The target was Caspase-1-A from Percomorphaceae, possibly a single domain of the protein.

Target sequence: MAATLMENRTRFVDRCSKEVINQLLDDLLLDGIINDGEKESILEENNSRADKARNLIDVVRMKGDVPSMALINHLQQRDPMLHALLLGL

Starting antibody Fv, numbered sequentially along each chain: VH: EVQLQQSGAELVRAGSSVKMSCKASGYTFTRYYINWVKQRPGQGLEWIGYIRPANGETKYNEKFKGKTTLTVDKSSSTAYMQLRSLTSEDSAVYFCARNLLSIFLLGLGYWGQGTTLTVSS VL: DIQMTQTTSSLSASLGDRVTISCRASQDIFNMFNWYQQKPDGTVSLLIYYTSSLASGVPSRFSGSGSGTDYSLTISNLEQEDIATYFCQQYVWLPTTFGGGTKLEIK

In silico complex, binder last:
Amino acid sequence: MAATLMENRTRFVDRCSKEVINQLLDDLLLDGIINDGEKESILEENNSRADKARNLIDVVRMKGDVPSMALINHLQQRDPMLHALLLGL
Amino acid sequence: EVQLQQSGAELVRAGSSVKMSCKASGYTFTRYYINWVKQRPGQGLEWIGYIRPANGETKYNEKFKGKTTLTVDKSSSTAYMQLRSLTSEDSAVYFCARNLLSIFLLGLGYWGQGTTLTVSS
Amino acid sequence: DIQMTQTTSSLSASLGDRVTISCRASQDIFNMFNWYQQKPDGTVSLLIYYTSSLASGVPSRFSGSGSGTDYSLTISNLEQEDIATYFCQQYVWLPTTFGGGTKLEIK
């Protein structure tokens, strides 16, 4: 699943809205996949929506397949259209 | 140890509503999801939906929207499922299940014993 | 919705046998796939997650494999306690869906 996120990184970055980014960060924090420092870094050290999206997907995919599956599952709840796009539909 | 203790069997009339419970113990209730699954006699499993106890957020299988309401009581570590407008098609065993890992939403690692619902005319 | 098909609804085998149970998805599920065991008393437990990872306490005679749309559960050295119904699940597409089950009996 981490490789699937890498293959579709550009689609995620281009399409993920600011609102969905915030929702996903809260989901991942509550899961324990990221900590408060990582969430703050993504939100405060990246000025653009695209840079925030880029950092989010990279942090998650580099943590491995299980965290990557969690992102995919959260994305289906938060943005079903983007979820389908990332899975090559 | 993780345990999900479900409420006892229900015999109810068609047209009425029922609310069954799933009491969790052995873990931090707000760190995991509670899923609900239906099994009709001699048949497979159908996913109803999940609830996130931390914030009460739900996701339903579209088939069960309007039929089902999922809630939690954090103070008692208990999840609830209400079924409304009961028909004979609702007669089944209903399971609650917790995800295996906090990050693994739909991997149903721990199951309750099931609650049998019988709907009579 | 994704159809999960277990074409074999019932399977008989002898103690000590190697048994393979198959499950097919109607489209790619990216290895986001689990196996569950339901004992005759109705008790359900997770057996294998993410295609091939054994859940805690599951004997090593259970193994899972597959990719794309085709997945399988293998039980080596069949034991009496393995009498159960086995369900597959995909969890990449909502609603998450299960196969119809394969009932395993000892002959």
């Amino acid at each position: 699943m981490a490789a699937t996120l890498m293959e579709n990184r550009t689609r995620f970055v281009d399409r993920c809205s600011k609102e969905v980014i915030n929702q996903l960060l809260d989901d991942l924090l509550l899961d324990g996949i990221i900590n408060d420092g990582e969430k703050e870094s993504i939100l405060e050290e990246n000025n653009s929506r695209a840079d925030k999206a880029r950092n989010l997907i990279d942090v998650v995919r580099m943590k491995g397949d299980v965290p990557s599956m969690a992102l995919i599952n959260h994305l289906q709840q938060r943005d079903p259209m983007l979820h389908a796009l990332l899975l090559g539909l | 140890e993780v345990q999900l203790q479900q409420s006892g069997a229900e015999l109810v009339r068609a047209g009425s509503s029922v609310k069954m419970s799933c009491k969790a113990s052995g873990y931090t209730f707000t760190r995991y999801y509670i899923n609900w699954v239906k099994q009709r006699p001699g048949q497979g499993l159908e996913w109803i939906g999940y609830i996130r106890p931390a914030n009460g957020e739900t996701k339903y299988n579209e088939k069960f929207k309007g039929k089902t309401t999922l809630t939690v009581d954090k103070s008692s570590s208990t999840a609830y499922m209400q079924l409304r407008s009961l028909t004979s098609e609702d007669s089944a065993v209903y399971f609650c299940a917790r995800n295996l890992l906090s990050i693994f939403l739909l991997g149903l690692g721990y199951w309750g014993q099931g609650t049998t619902l019988t709907v009579s005319s | 919705d994704i159809q999960m098909t277990q074409t074999t609804s019932s399977l008989s085998a002898s103690l000590g046998d190697r048994v393979t149970i198959s499950c097919r998805a109607s489209q790619d599920i990216f290895n986001m796939f689990n196996w569950y065991q339901q004992k005759p008393d109705g008790t359900v437990s997770l057996l294998i997650y993410y295609t091939s990872s054994l859940a805690s306490g599951v004997p090593s005679r259970f193994s899972g494999s597959g990719s794309g749309t085709d997945y399988s559960l293998t039980i080596s050295n069949l034991e009496q306690e393995d009498i159960a119904t086995y369900f597959c699940q995909q969890y990449v597409w909502l609603p998450t869906t299960f196969g119809g089950g394969t009932k395993l009996e000892i002959k």

All structures and binding changes described here were predicted by computation, and none was measured.

The first candidate carried light-chain W93F in CDR-L3, where the tryptophan lay against target H83, L87 and L89. In this binder, W93F was predicted to boost binding. Phenylalanine kept all three contacts, which suggested that a smaller aromatic ring was enough to cover this largely nonpolar patch and perhaps fitted it more easily. The mutation became part of the parent sequence, the best design so far and the basis for the next candidate.

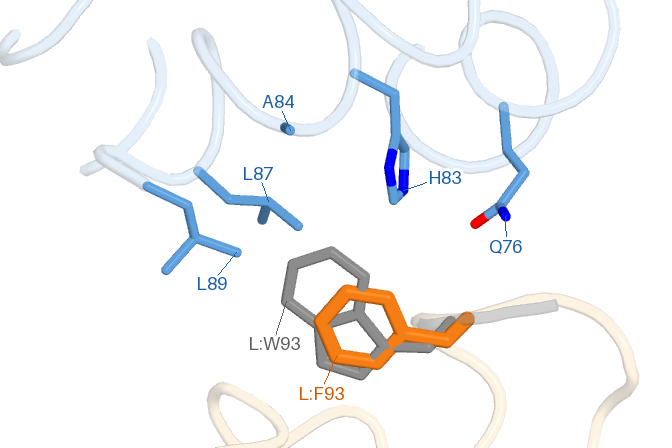
Light-chain W93F near target H83, L87 and L89, with the old side chain in gray, the new one in orange and target residues in blue. Only one of the repeated predictions is pictured each time, with dashes for its possible hydrogen bonds; the text goes by what most predictions agree on, which may be fewer bonds.

Light-chain F30H changed a CDR-L1 phenylalanine that rested on target M1 and L87. The F30H variant was predicted to bind the target worse, and it was dropped. Histidine touched both residues and even added a hydrogen bond to the backbone of L87. That bond probably could not repay the cost of placing a more polar ring between two hydrophobic side chains.

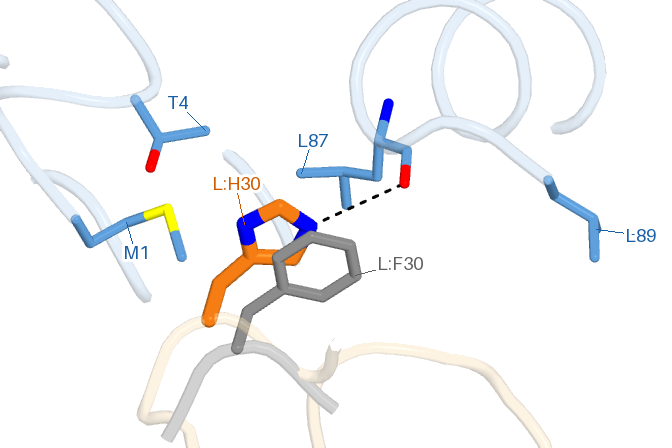
Light-chain F30H with target M1, T4, L87 and L89.

Next door, light-chain N31E replaced an asparagine that had no consistent contact with the target. Carrying N31E, the binder was expected to bind about as well as the parent sequence. The glutamate found no partner either, so its charge apparently mattered little here. The asparagine was retained.

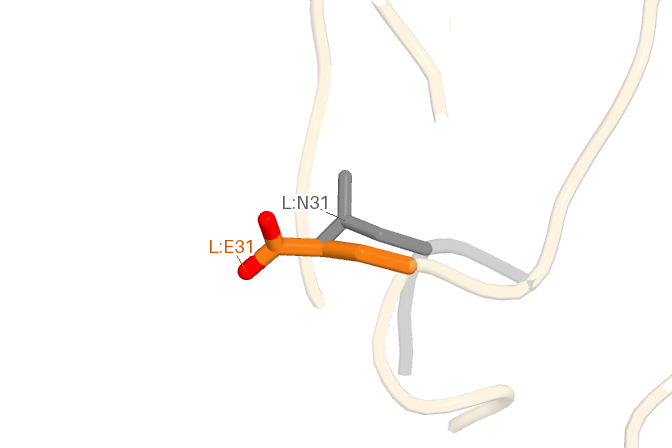
Light-chain N31E, with no target residue near enough to be drawn.

The next candidate combined heavy-chain R52Y/L105H. In CDR-H2, R52 formed salt bridges with target D27 and D31, hydrogen-bonded to the D27 backbone and leaned on L30, although it also sat near the like-charged R78. In CDR-H3, L105 lay against target N73 and H74. In this binder, the pair was predicted to reduce binding sharply, and it was discarded. The complex could not be modelled reliably, so the new contacts were unknown. Removing a positive charge from two acidic partners was a plausible cause, but the two mutations could not be separated.

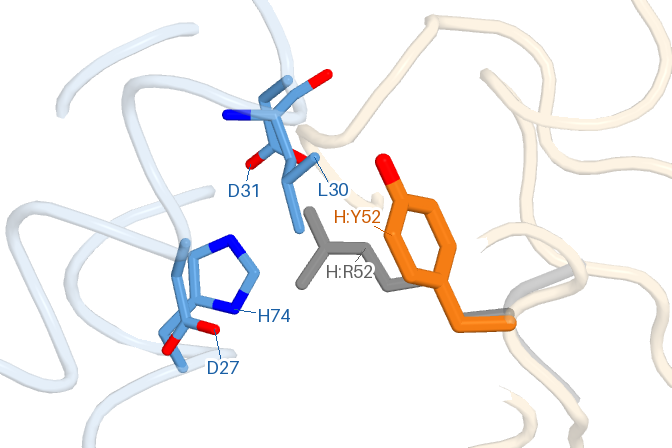
Heavy-chain R52Y, with the variant overlaid on the parent's pose, near target D27, L30 and D31.

Heavy-chain I103W altered a CDR-H3 isoleucine nestled among target D31, I33, V66 and P67. The I103W variant was predicted to bind the target far worse and was set aside. Tryptophan kept the first three contacts and traded P67 for M69 and A70. Elsewhere, heavy-chain E57 lost its hydrogen bond to target Q77, while heavy-chain Y50 gained packing against Q77 and the light-chain V92 backbone bonded to target Q76. These distant shifts suggested that the large ring had nudged the whole binder out of its preferred fit.

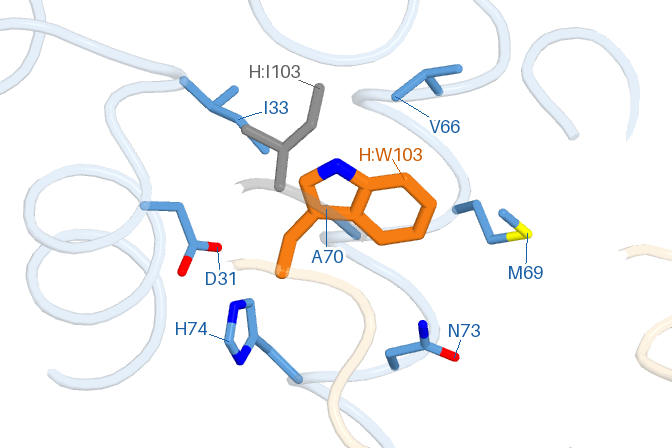
Heavy-chain I103W among target D31, I33, V66, M69 and A70.

Heavy-chain S102D replaced a CDR-H3 serine that hydrogen-bonded to the backbone of target D31. Carrying S102D, the binder was expected to bind worse than the parent sequence, which stayed unchanged. The aspartate lay against D31 without the hydrogen bond, and heavy-chain F104 picked up a contact with target M69. Repulsion between the two neighbouring aspartates was the likeliest explanation.

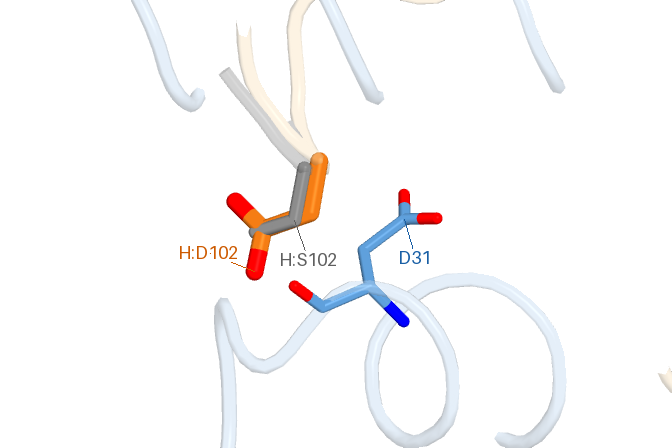
Heavy-chain S102D beside target D31.

Heavy-chain R52K exchanged the arginine that engaged target D27, L30 and D31 for another basic residue. In this binder, R52K was predicted to weaken binding, and it was not kept. Lysine preserved the D27 salt bridge and remained near target R78, but lost the D31 bridge, the backbone hydrogen bond and the L30 contact. Heavy-chain F104 newly touched target N73 and H74. Charge alone seemed insufficient at position 52, since arginine's broad guanidinium group can serve several partners at once in a way that lysine's single amine seldom can.

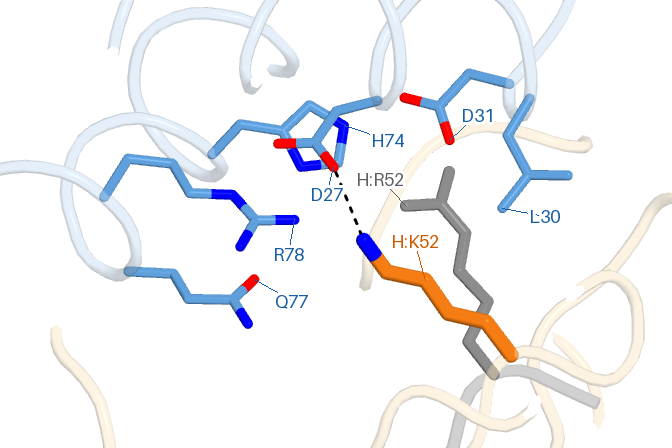
Heavy-chain R52K with target D27, L30, D31 and R78.

Heavy-chain F104L changed a CDR-H3 phenylalanine that had touched target M69 in the starting design but held no stable contact in the parent sequence. The F104L variant was predicted to bind the target better, and the mutation was carried forward. Leucine only grazed M69, so the contacts did not explain the gain. A smaller side chain may simply have been easier for the loop to accommodate.

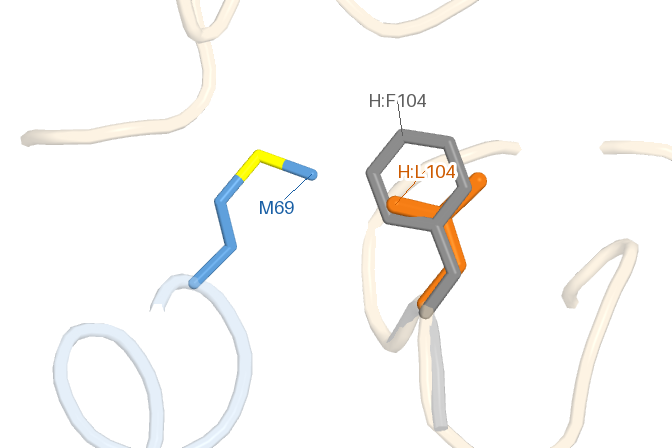
Heavy-chain F104L next to target M69.

Heavy-chain R52K/I103F changed both the arginine that bridged target D27 and D31 and the isoleucine that met D31, I33, V66 and P67. Carrying this pair, the binder was expected to bind worse than the parent sequence, and neither mutation was adopted. Lysine again formed only the D27 bridge, phenylalanine touched just I33 and V66, and heavy-chain L105 gained a contact with target N73. R52K had already been unfavorable alone and could account for the decline, leaving the effect of I103F uncertain.

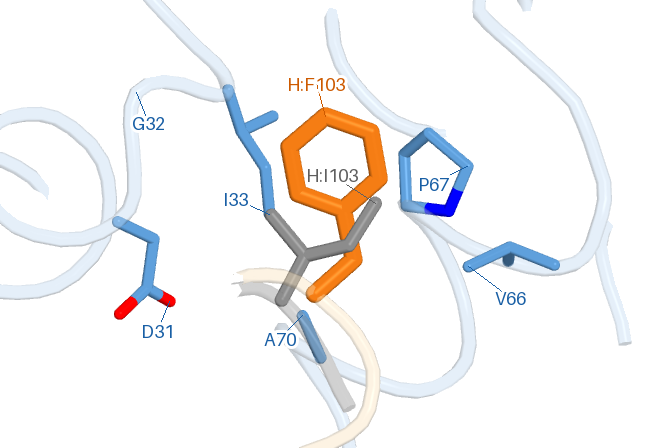
Heavy-chain I103F with target D31, I33, V66 and P67.

Light-chain Y91S/F93Y altered two aromatic residues in CDR-L3. Y91 rested on target M69 and hydrogen-bonded to N73 through its own backbone, while F93 covered target H83, L87 and L89. In this binder, the pair was predicted to reduce binding and was rejected. Serine kept the backbone bond but no longer reached M69. Tyrosine retained the three contacts at position 93, although light-chain V92 lost touch with target L87. Uncovering the methionine or adding a hydroxyl near the leucines could each have contributed.

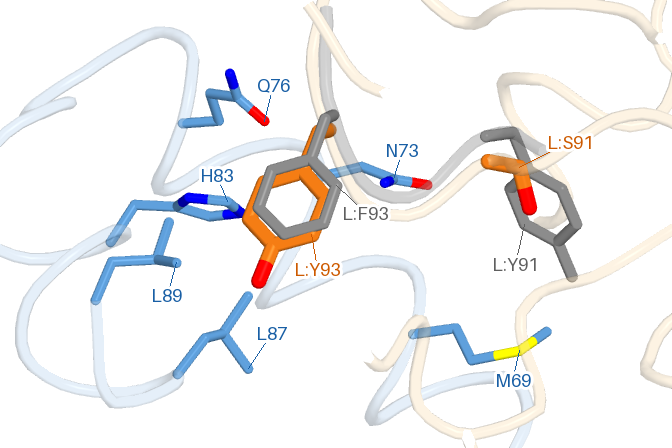
Light-chain Y91S/F93Y with target M69, N73, H83, L87 and L89.

Between those positions, light-chain V92H replaced a valine whose side chain met target L87 and whose backbone hydrogen-bonded to H83. The V92H variant was predicted to bind the target far worse, so valine stayed. No dependable binding arrangement emerged from which to read contacts. A larger, polar ring may have been a poor match for a snug hydrophobic site.

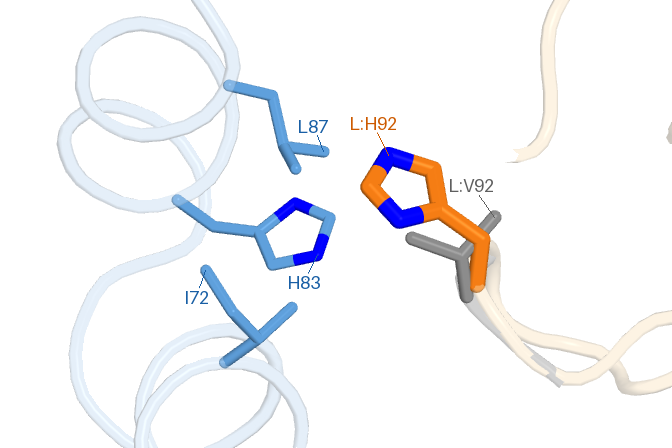
Light-chain V92H, with the variant overlaid on the parent's pose, near target I72, H83 and L87.

Heavy-chain A54V/L105I changed a CDR-H2 alanine that touched target L30 and the CDR-H3 leucine that, in this parent, touched target H74. Carrying A54V/L105I, the binder was expected to bind much like the parent sequence, and the pair was not taken forward. Each new residue kept its predecessor's contact. Both sites appeared to tolerate a modest aliphatic change, though opposing effects could have cancelled.

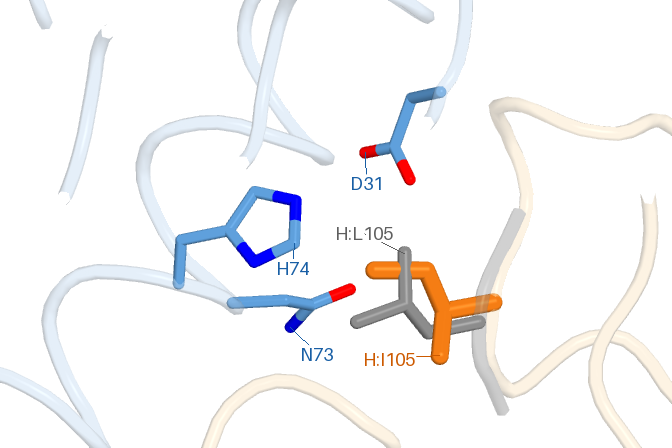
Heavy-chain L105I near target D31, N73 and H74.

The next candidate was light-chain Y50M/F93I. In CDR-L2, Y50 hydrogen-bonded to the backbone of target M1 and lay against M1, D65 and M69, while F93 spanned target H83, L87 and L89. In this binder, the two mutations were predicted to lower binding, and both were dropped. Methionine touched V66 and M69 but made no hydrogen bond, and isoleucine reached only L89. Flat aromatic rings probably covered these surfaces better, although the loss could not be assigned to either position.

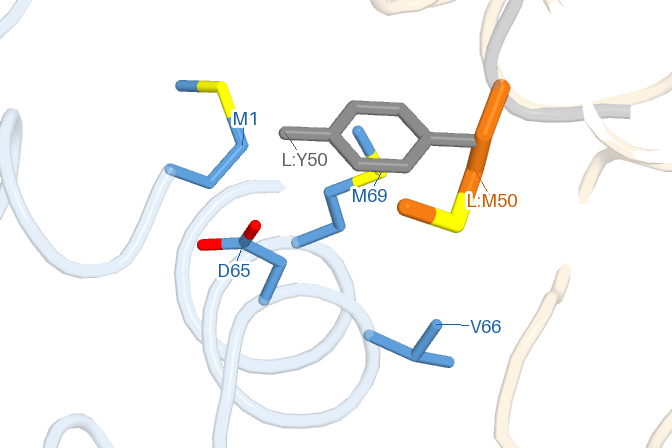
Light-chain Y50M with target M1, D65, V66 and M69.

Heavy-chain S102P/I103P placed consecutive prolines in CDR-H3. The serine had hydrogen-bonded to the backbone of target D31, and the isoleucine had touched D31, I33, V66 and P67. The S102P/I103P variant was predicted to bind the target better and became the parent sequence. P102 rested on D31 without the hydrogen bond, and P103 met I33 and V66. Heavy-chain L105 gained a contact with target N73, while light-chain F30 lost one with target M1. Because proline restricts the backbone, the pair may have held the loop in a shape suited to the target, though neither was tried alone. The result also suggested that the serine's hydrogen bond was dispensable, supporting charge as the problem with S102D.

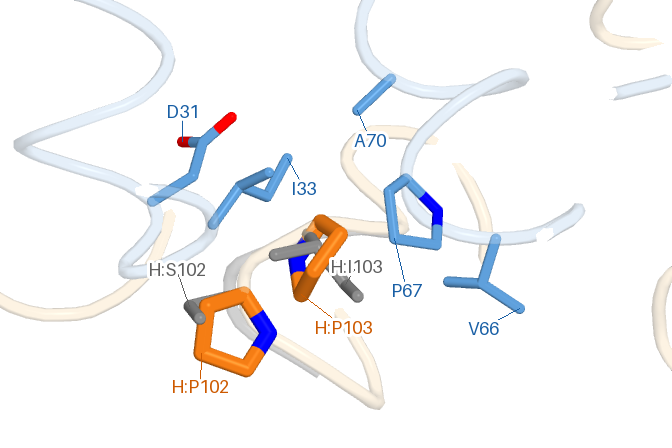
Heavy-chain S102P/I103P with target D31, I33, V66 and P67.

Light-chain V92L lengthened the residue that touched target L87 and bonded through its backbone to H83. Carrying V92L, the binder was expected to bind worse than the parent sequence, and the mutation was not retained. Leucine kept both interactions, but light-chain F30 lost its contact with target L89 and gained one with T4. The extra bulk may have displaced that ring. Together with V92H, this pointed to a size limit at position 92, even for a hydrophobic residue.

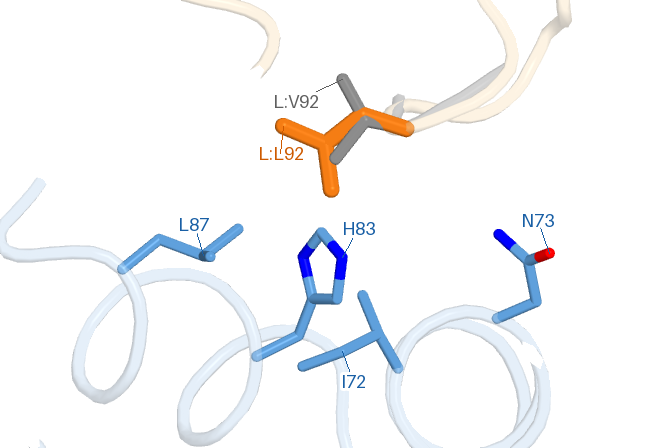
Light-chain V92L with target I72, N73, H83 and L87.

Another candidate joined heavy-chain L105M with light-chain V92L. L105 now lay against target N73, and V92 engaged H83 and L87. In this binder, L105M/V92L was predicted to reduce binding and was set aside. Methionine reached both N73 and H74, while L92 kept the valine's contacts and light-chain F30 again switched from target L89 to T4. This resembled V92L alone, so the wider reach of methionine offered no evident rescue.

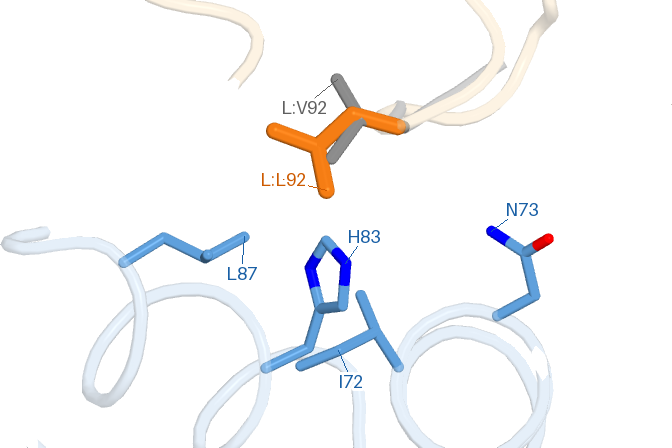
Light-chain V92L, from the L105M/V92L candidate, with target I72, N73, H83 and L87.

Heavy-chain L106N was also paired with light-chain V92L. L106, in CDR-H3, only brushed target N73, while V92 held its contacts with H83 and L87. The L106N/V92L variant was predicted to bind the target far worse and was discarded. Asparagine skimmed target V66 and M69, and L92 touched H83 and L87 without the backbone hydrogen bond. Heavy-chain P103 traded target I33 for A70, light-chain F30 traded L89 for M1, and light-chain M32 lost I72. The drop exceeded that of V92L alone, implicating L106N in this combination. Despite its faint target contact, L106 may have helped support the loop.

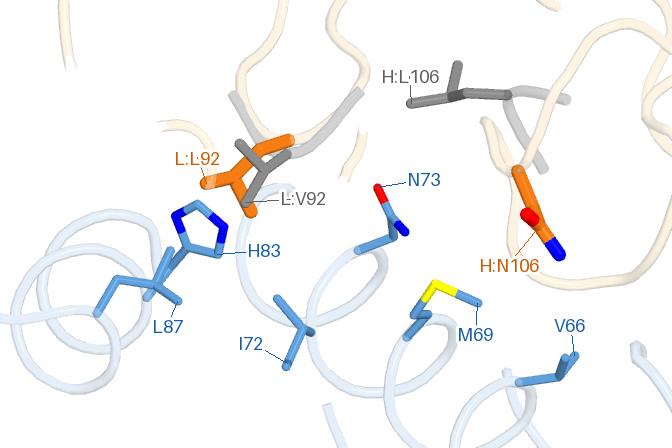
Heavy-chain L106N and light-chain V92L with target V66, M69, I72, N73, H83 and L87.

The best design overall carried heavy-chain S102P/I103P/F104L and light-chain W93F. It had a confidently modelled interface and was predicted to bind far better than the starting antibody.

Final sequence: VH: EVQLQQSGAELVRAGSSVKMSCKASGYTFTRYYINWVKQRPGQGLEWIGYIRPANGETKYNEKFKGKTTLTVDKSSSTAYMQLRSLTSEDSAVYFCARNLLPPLLLGLGYWGQGTTLTVSS VL: DIQMTQTTSSLSASLGDRVTISCRASQDIFNMFNWYQQKPDGTVSLLIYYTSSLASGVPSRFSGSGSGTDYSLTISNLEQEDIATYFCQQYVFLPTTFGGGTKLEIK

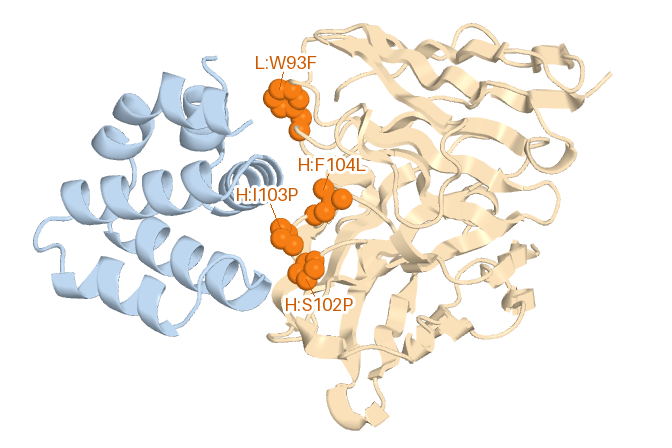
The final complex, with the target in pale blue, the binder in pale orange and side chains that differ from the start as orange spheres.

For this target, the predictions favored arginine at heavy-chain 52 to bridge the acidic D27 and D31. Nearby, heavy-chain E57 paired with target R78 and heavy-chain Y50 hydrogen-bonded to Q77, though neither was varied. In CDR-H3, compact nonpolar residues were preferred: prolines at 102 and 103 against target D31, I33 and V66, leucine at 104, and an aliphatic residue at 105 beside N73 and H74.

On the light chain, the predictions favored phenylalanines at 30 and 93 and a small valine at 92 around target H83, L87 and L89. Tyrosines at 50 and 91, together with M32, covered target M69, and the CDR-L3 backbone supplied hydrogen bonds to N73, Q76 and H83. The changes to avoid were replacing heavy-chain R52, putting an acid at heavy-chain 102 or tryptophan at 103, enlarging light-chain 92, and introducing polar residues at light-chain 30 or, less certainly, heavy-chain 106. Throughout, suitable size and chemistry appeared to matter more than additional contacts.